The target is an ASCH domain-containing protein from Eubacteriales, and the binder is a nanobody.

Target sequence: MKEGYKLEDTIILNGKVGWVNTGDDADSIIGIQNIQKVKRFSGEEIVVSNDGFAFSKEMESRCGWLDRYASIQMLTGDTPIDMDHIDETKIVSMEGITESEYYHRYSDYTGYLWTEEEFKCGGHDLLKILEGNMGKYIHIEIELYSRC

Starting nanobody sequence: QVQLQESGGGLVAAGGSLRLSCAASGNLLIFRIVGWYRQAPGKERELVASIKPNGNTNYADSVKGRFTISRDNAKNTVYLAMASLKPEDTAVYYCAASRGRAVHPGPDPLELYEYWGQGTQVTVSS

Predicted complex (target, then binder):
């Protein structure tokens, strides 16, 4: 799967799964809390809001999520993840083509009620995986590849 | 599927207090908003109070200063503490929750709420 691809970036997230403000006080999406800066292979740090890394928004707008191949490794726990003492048997891995889809709902009262997202890597919906880990600590390493 | 169950309703004299509970059968943290609605006979269902994950609360003008919404994530429960109850507070009280979000300013519309409890009756006597 990686043959014919070039590694463009590696994104490392370590924090707590929860709701993160998107810069609009009325709006929050799922993401990684307890992060103010995100280290990446390219050397460009991502400065996030006080609440953390708004996962789908930051990955799309600042990390170049769309039209890539991704390799993702995740580790969750009930306490902060200690990178010096990793239980490798607990790492969950996935890889594949990156995709996102948006579904809008409308009402006559507001004109626009909400957006629902699908945010996938190789058919796996990362937003649903994060929802299943709400309130847990998480370490995520994401390798993003583009076609050569 | 997550289910919501209200409890704590009943008959109370005017000026009295009640505490309603809304227990979720799963992880309460998945909801972007949880709220209490009420419906009196012959009236439309109306917002009483709501709470967001960042702690922001919203109250109907008619209950401000008398009602307090709170949540206990460890117990997967949302509470409505009601004080200084009036006969006009008589209604069926519903717990409601949504995973979705509003993308426009303004009150969260009723259609936003995907999950509803069966309701609990509150009756305030004169």

Every structure and every change in binding described here was computed by a model, and none was measured in the lab.

Q: The starting design is the first parent. How would you describe the impact of R32W and R101Y, made together, on binding?

A: Negative, most likely: the candidate is predicted to bind worse, so the parent stays. In the parent, the binder's Arg32 (CDR1) lies against the target's Trp19, and its Arg101 (CDR3) forms a salt bridge with the target's Asp27. The candidate's own placement is too uncertain to read. Tyrosine has no positive charge to offer Asp27, which may contribute, but the two mutations aren't separated.

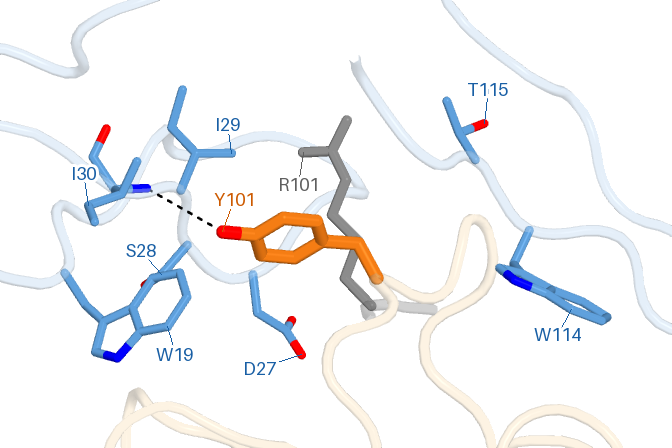
Close-up of R101Y, old side chain in gray and new one in orange, with the target's Trp19, Asp27, Ile29 and Trp114 among the residues in blue. Dashes in these pictures mark polar contacts in a single prediction; the text follows the consensus of the predictions, so the two can differ.

Q: Tell me plainly whether G100R with P109F, both in CDR3, helps or harms the binder's binding.

A: It helps, by prediction, and the candidate becomes the parent with both mutations. Gly100 only grazes the target's Trp114, while Arg100 lies against it. Pro109 has no lasting contact, while Phe109 rests on the target's Tyr112. Elsewhere, the side chain of the binder's Arg32 gains a hydrogen bond to the backbone of the target's Ser28, and Val103 reaches Thr115. Larger side chains covering more of the target probably help, though the pair can't be split.

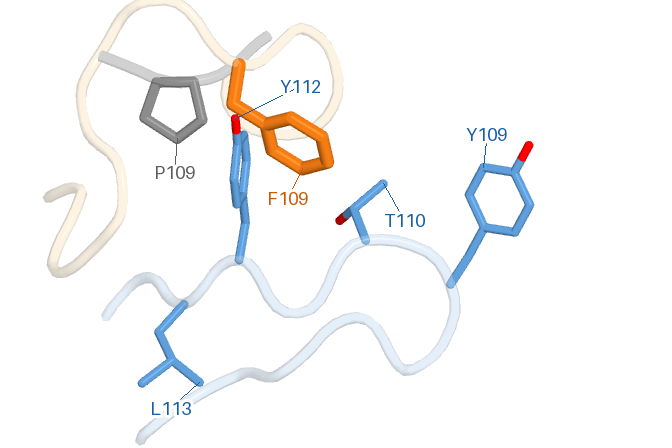
Close-up of P109F, with the target's Tyr109, Thr110, Tyr112 and Leu113.

Q: Tell me whether the P105S variant gains or loses affinity for the target.

A: Neither; predicted affinity is about unchanged, and the parent stays. Pro105, in CDR3, touches the target's Tyr112. Ser105 still does, and its side chain adds a hydrogen bond to the backbone of Leu113. The binder's Asn56 also gains one to the backbone of Asp25. Serine is small and polar enough to fit here, but the extra hydrogen bonds seem to buy little.

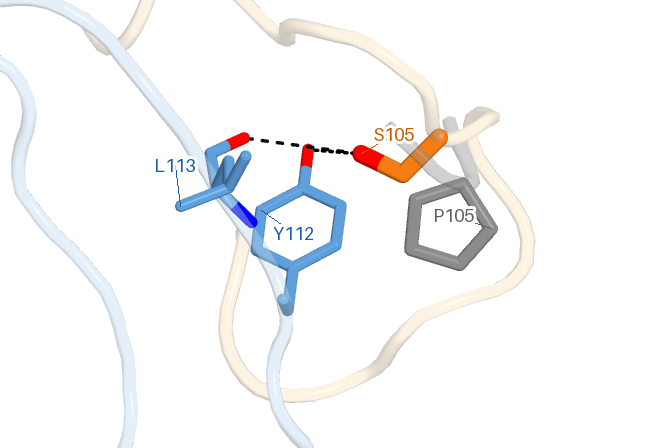
Close-up of P105S, with the target's Tyr112 and Leu113.

Q: Does combining N27R (CDR1) with F109L (CDR3) compromise recognition of the target?

A: Yes, recognition is predicted to be compromised, and the parent stays. Asn27's side chain hydrogen-bonds to the backbone of the target's Met134, and Phe109 rests on Tyr112. The model can't place the candidate reliably, so its new contacts are unknown. Arginine is larger than asparagine and charged, so it may disturb that hydrogen bond, but either mutation could be responsible.

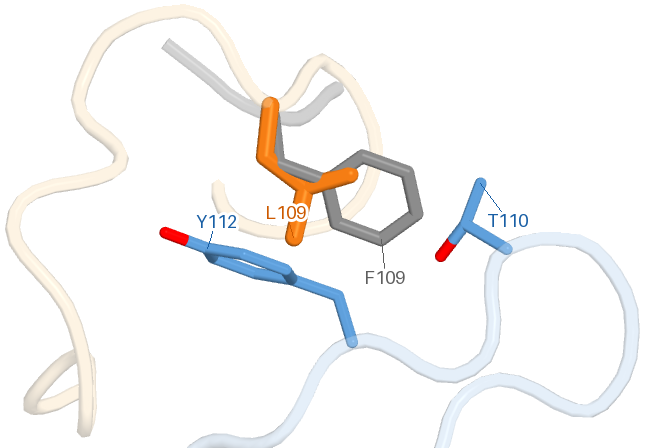
Close-up of F109L, with the target's Thr110 and Tyr112.

Q: How would you describe the impact of A102P and F109N, two CDR3 mutations, on binding?

A: Positive, most likely: the candidate is predicted to bind better and becomes the parent, carrying Pro102 and Asn109. Residue 102 only grazes the target in either form, around Leu113 and Trp114. Asn109 still rests on Tyr112, as the bulkier phenylalanine did. Val103 even loses its contact with Thr115. The contacts don't explain the gain, nor show which mutation brings it.

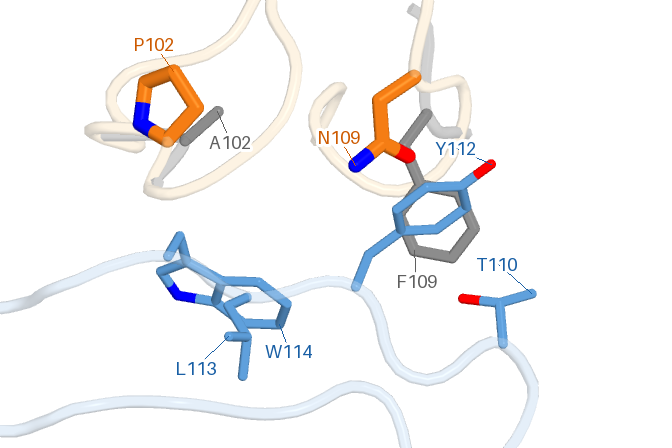
Close-up of F109N and A102P, with the target's Thr110, Tyr112, Leu113 and Trp114.

Q: Tell me plainly whether K52F, in CDR2, helps or harms the binder's binding.

A: Neither, really: the prediction is about level, and the parent stays. Lys52 just grazes the target's Ala26, while Phe52 lies fully against it. The binder's Arg101 also picks up a contact with the target's Ile29. Since the lysine is doing little in this parent, there is probably little to lose by replacing it.

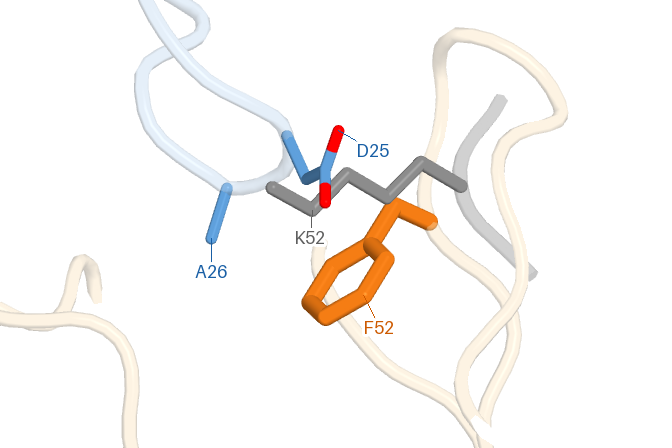
Close-up of K52F, with the target's Asp25 and Ala26.

Q: Tell me whether the P105G variant gains or loses affinity for the target.

A: It loses affinity, by prediction, and the parent stays. In this parent, residue 105 has no lasting contact with the target, whether proline or glycine. Around it, the binder's Val103 gains Tyr112 and Glu111 gains Leu113, but Asn109 lets go of Tyr112. That last loss may matter, yet the contacts alone don't settle why the candidate is worse.

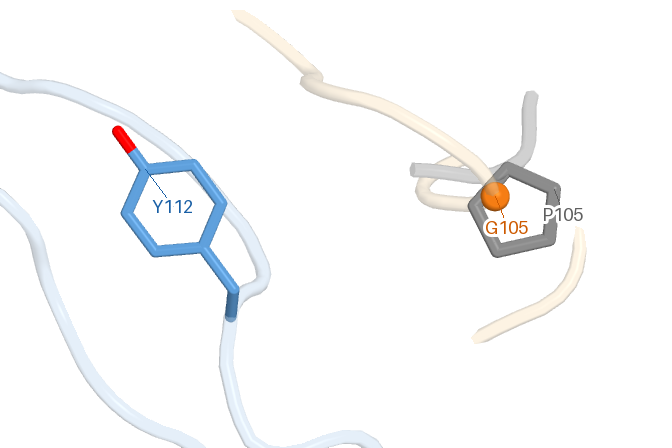
Close-up of P105G, with the target's Tyr112.

Q: Does R100G together with H104D, both in CDR3, compromise recognition of the target?

A: Yes, recognition is predicted to be badly compromised, and the parent stays. Arg100 lies against the target's Trp114, while His104 only brushes Tyr112 and Leu113. The candidate has no dependable placement to compare. Glycine has no side chain to cover Trp114, a plausible part of the loss, but the aspartate arrives with it and could matter as much.

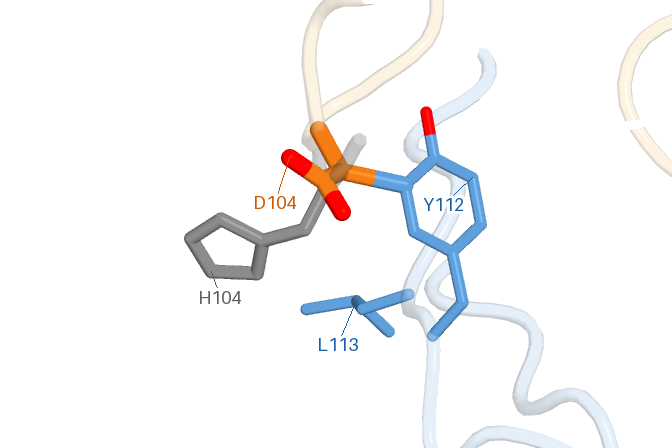
Close-up of H104D, with the target's Tyr112 and Leu113.

Q: How would you describe the impact of N27Y and I30K, both in CDR1, on binding?

A: Negative, most likely, and by a large margin in the prediction; the parent stays. Asn27's side chain hydrogen-bonds to the backbone of the target's Met134, and Ile30 lies against Glu131 and Met134. The candidate's placement is again unreliable. Lysine puts a charge where a greasy side chain met Met134, which may hurt, though N27Y could share the blame.

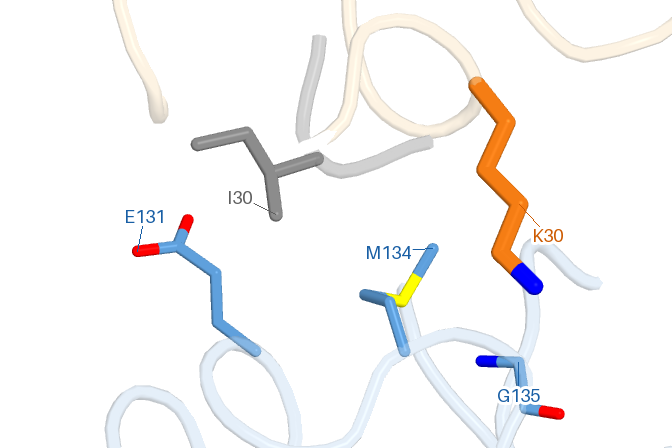
Close-up of I30K laid onto the earlier design's pose, with the target's Glu131, Met134 and Gly135.

Q: Tell me plainly whether P107V, in CDR3, helps or harms the binder's binding.

A: It helps, by prediction, and Val107 is carried into the new parent. Pro107 has no lasting contact, and Val107 does no more than graze the target's Tyr112. The clearer gains are nearby: the binder's Arg101 reaches Ile29, and its Pro105 reaches Ala26. The benefit may therefore be mostly indirect.

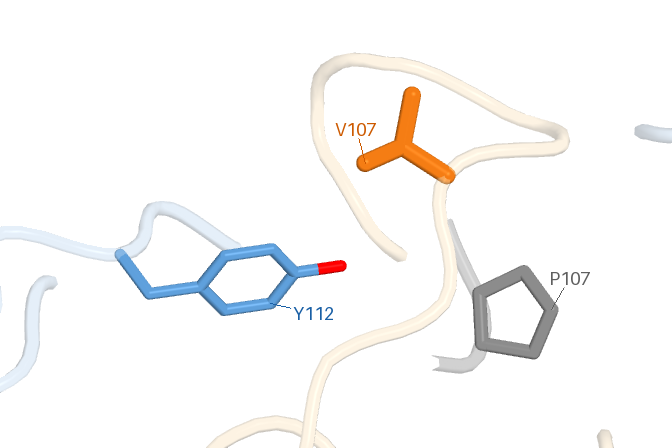
Close-up of P107V, the old binder laid onto the new pose, with the target's Tyr112.

Q: Tell me whether the variant with V34L (CDR1) and H104G (CDR3) gains or loses affinity for the target.

A: It loses affinity, and heavily, by prediction; the parent stays. Neither position has a lasting contact with the target before or after. What disappears is elsewhere: Arg101's contact with the target's Ile29 and Pro105's with Ala26. Those losses fit a weaker interface, but they don't show which mutation causes it.

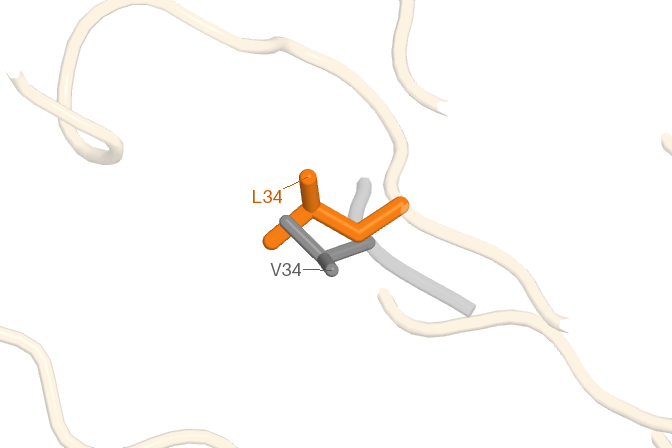
Close-up of V34L, with no target residue near enough to be drawn.

Q: Does H104G, on its own, compromise recognition of the target?

A: Yes, recognition is predicted to be severely compromised, and the parent stays. So this glycine alone is enough for a large loss, and V34L's own effect remains unknown. The contacts don't explain it. Ile30 loses Glu131 and Pro105 loses Ala26, but Arg100 gains a salt bridge with the target's Glu116, Asn109 gains Leu113 and Leu112 gains Trp114.

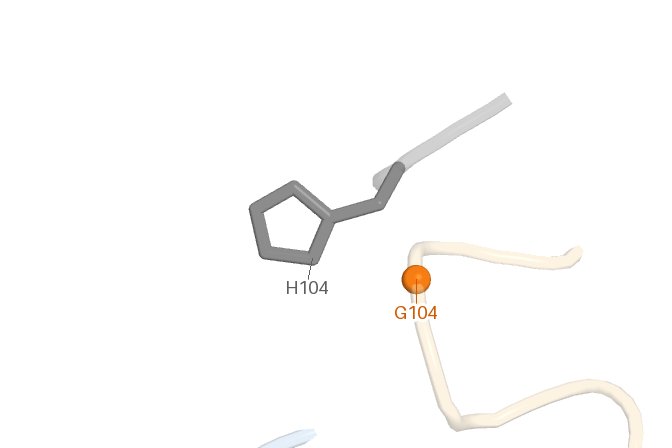
Close-up of H104G, with no target residue near enough to be drawn.

Q: How would you describe the impact of K52F on binding, now that the parent carries Val107?

A: Negative, most likely: the candidate is predicted to bind worse, and the parent stays. Here Lys52's side chain hydrogen-bonds to the backbone of the target's Ala26. Phe52 has no lasting contact, and Arg101 loses Ile29. Phenylalanine's side chain can't form that hydrogen bond, which probably explains why the swap costs more here than when the lysine was only grazing Ala26.

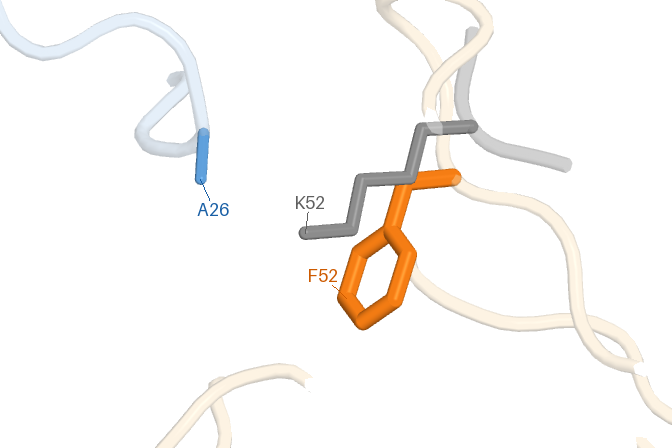
Close-up of K52F in the newer parent, with the target's Ala26.

Q: Tell me plainly whether R32N with K52F helps or harms the binder's binding.

A: It harms, by prediction, and the parent stays. Asn32 still touches the target's Trp19 but loses arginine's hydrogen bond to the backbone of Ser28. Phe52 lies against Ala26 without the lysine's hydrogen bond. New contacts from Ile30 to Met134 and Leu112 to Trp114 don't make up for this. K52F alone was already unfavorable in this parent, so R32N's share is unclear.

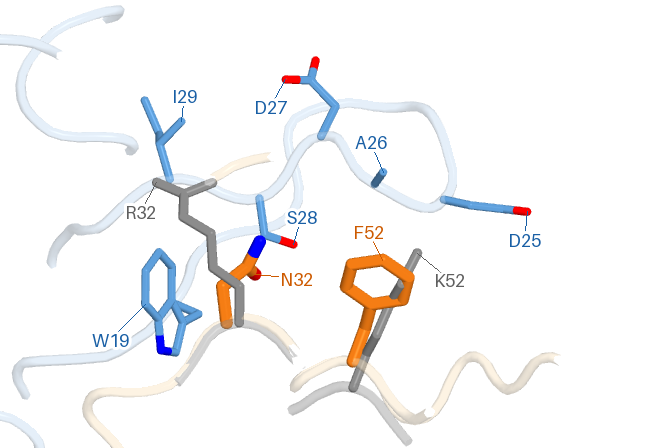
Close-up of R32N and K52F, with the target's Trp19, Asp25, Ala26 and Ser28 among the residues drawn.

Q: Tell me whether the variant with I30S and R32L, both in CDR1, gains or loses affinity for the target.

A: It loses affinity, by a wide margin in the prediction, and the parent stays. Ile30 lies against the target's Glu131, while Arg32 covers Trp19 and hydrogen-bonds to the backbone of Ser28. The candidate can't be placed with confidence. Leucine's side chain can't hydrogen-bond as arginine's does, a likely cost, but I30S may add its own.

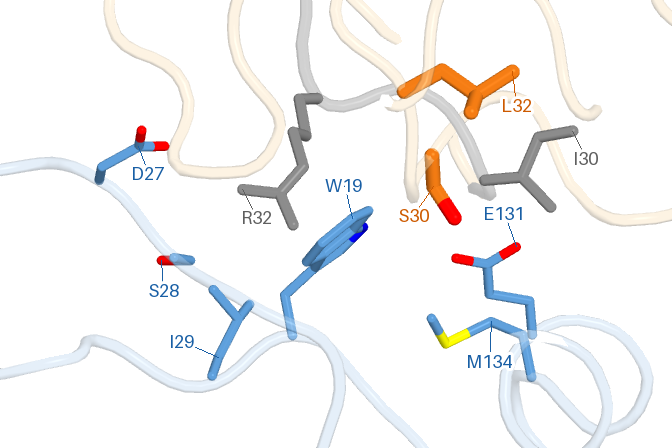
Close-up of R32L and I30S, with the target's Trp19, Ser28, Glu131 and Met134 among the residues drawn.

Q: Does P105G compromise recognition of the target in the current parent?

A: Yes, recognition is predicted to be severely compromised, and the parent stays. Pro105 now lies against the target's Ala26 and Asp27, and glycine, with no side chain, probably can't replace that contact. Other losses follow: Ile30's contact and Arg99's salt bridge with Glu131, and Asn54's hydrogen bond to the backbone of Asp25. Asn109 gains only Leu113.

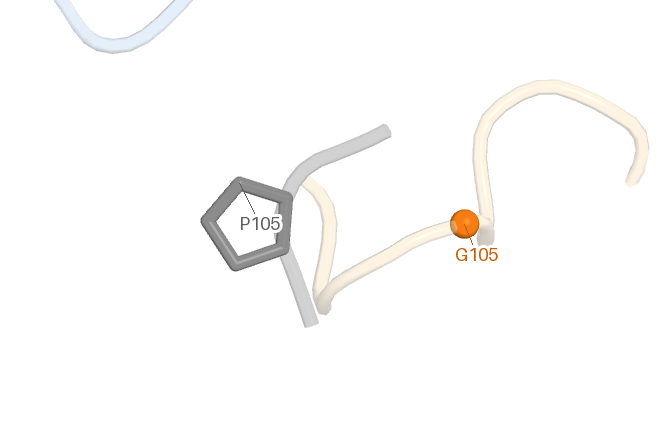
Close-up of P105G, the old binder laid onto the new pose, with no target residue near enough to be drawn.

Q: How would you describe the impact of R99K and R100V, neighbors in CDR3, on binding?

A: Negative, most likely: the candidate is predicted to bind worse, and the parent stays. Lys99 keeps the salt bridge with the target's Glu131, and Val100 still covers Trp114. However, Lys99 sits close to the target's Lys128, and repulsion between like charges may cost something. Asn54 also loses its hydrogen bond to Asp25. The two mutations aren't separated.

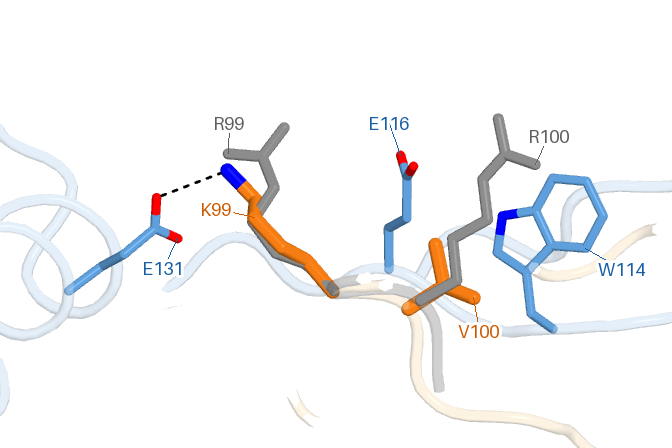
Close-up of R99K and R100V, with the target's Trp114, Glu116 and Glu131.

The best design is therefore the parent that took on Val107. It differs from the start by G100R, A102P, P107V and P109N, and is predicted to bind far better, though its modelled interface is only moderately certain.

Final nanobody sequence: QVQLQESGGGLVAAGGSLRLSCAASGNLLIFRIVGWYRQAPGKERELVASIKPNGNTNYADSVKGRFTISRDNAKNTVYLAMASLKPEDTAVYYCAASRRRPVHPGVDNLELYEYWGQGTQVTVSS

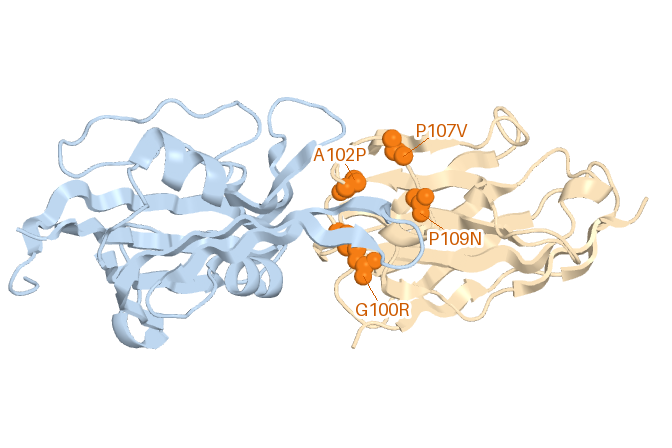
The whole final complex, target in pale blue and binder in pale orange, with the changed side chains as orange spheres.

What does this target want from a binder? The predictions favor positive charge facing its acidic residues: Arg99 toward Glu131 and Arg101 toward Asp27. In CDR1, they favor keeping Asn27, Ile30 and Arg32, which meet Met134, Glu131, Trp19 and Ser28; every replacement there did worse, but always alongside another mutation. Lys52 is worth keeping once it hydrogen-bonds to Ala26. Position 100 suits a side chain that covers Trp114, and position 109 one that reaches Tyr112, as asparagine does in the best design, though neither was tested alone. Valine at 107 did help alone. The clearest thing to avoid is glycine at 104 or 105: each was harmful by itself, while serine at 105 was tolerated in an earlier parent. Why His104 matters remains unexplained, a reminder that a residue without lasting contacts can still be costly to change.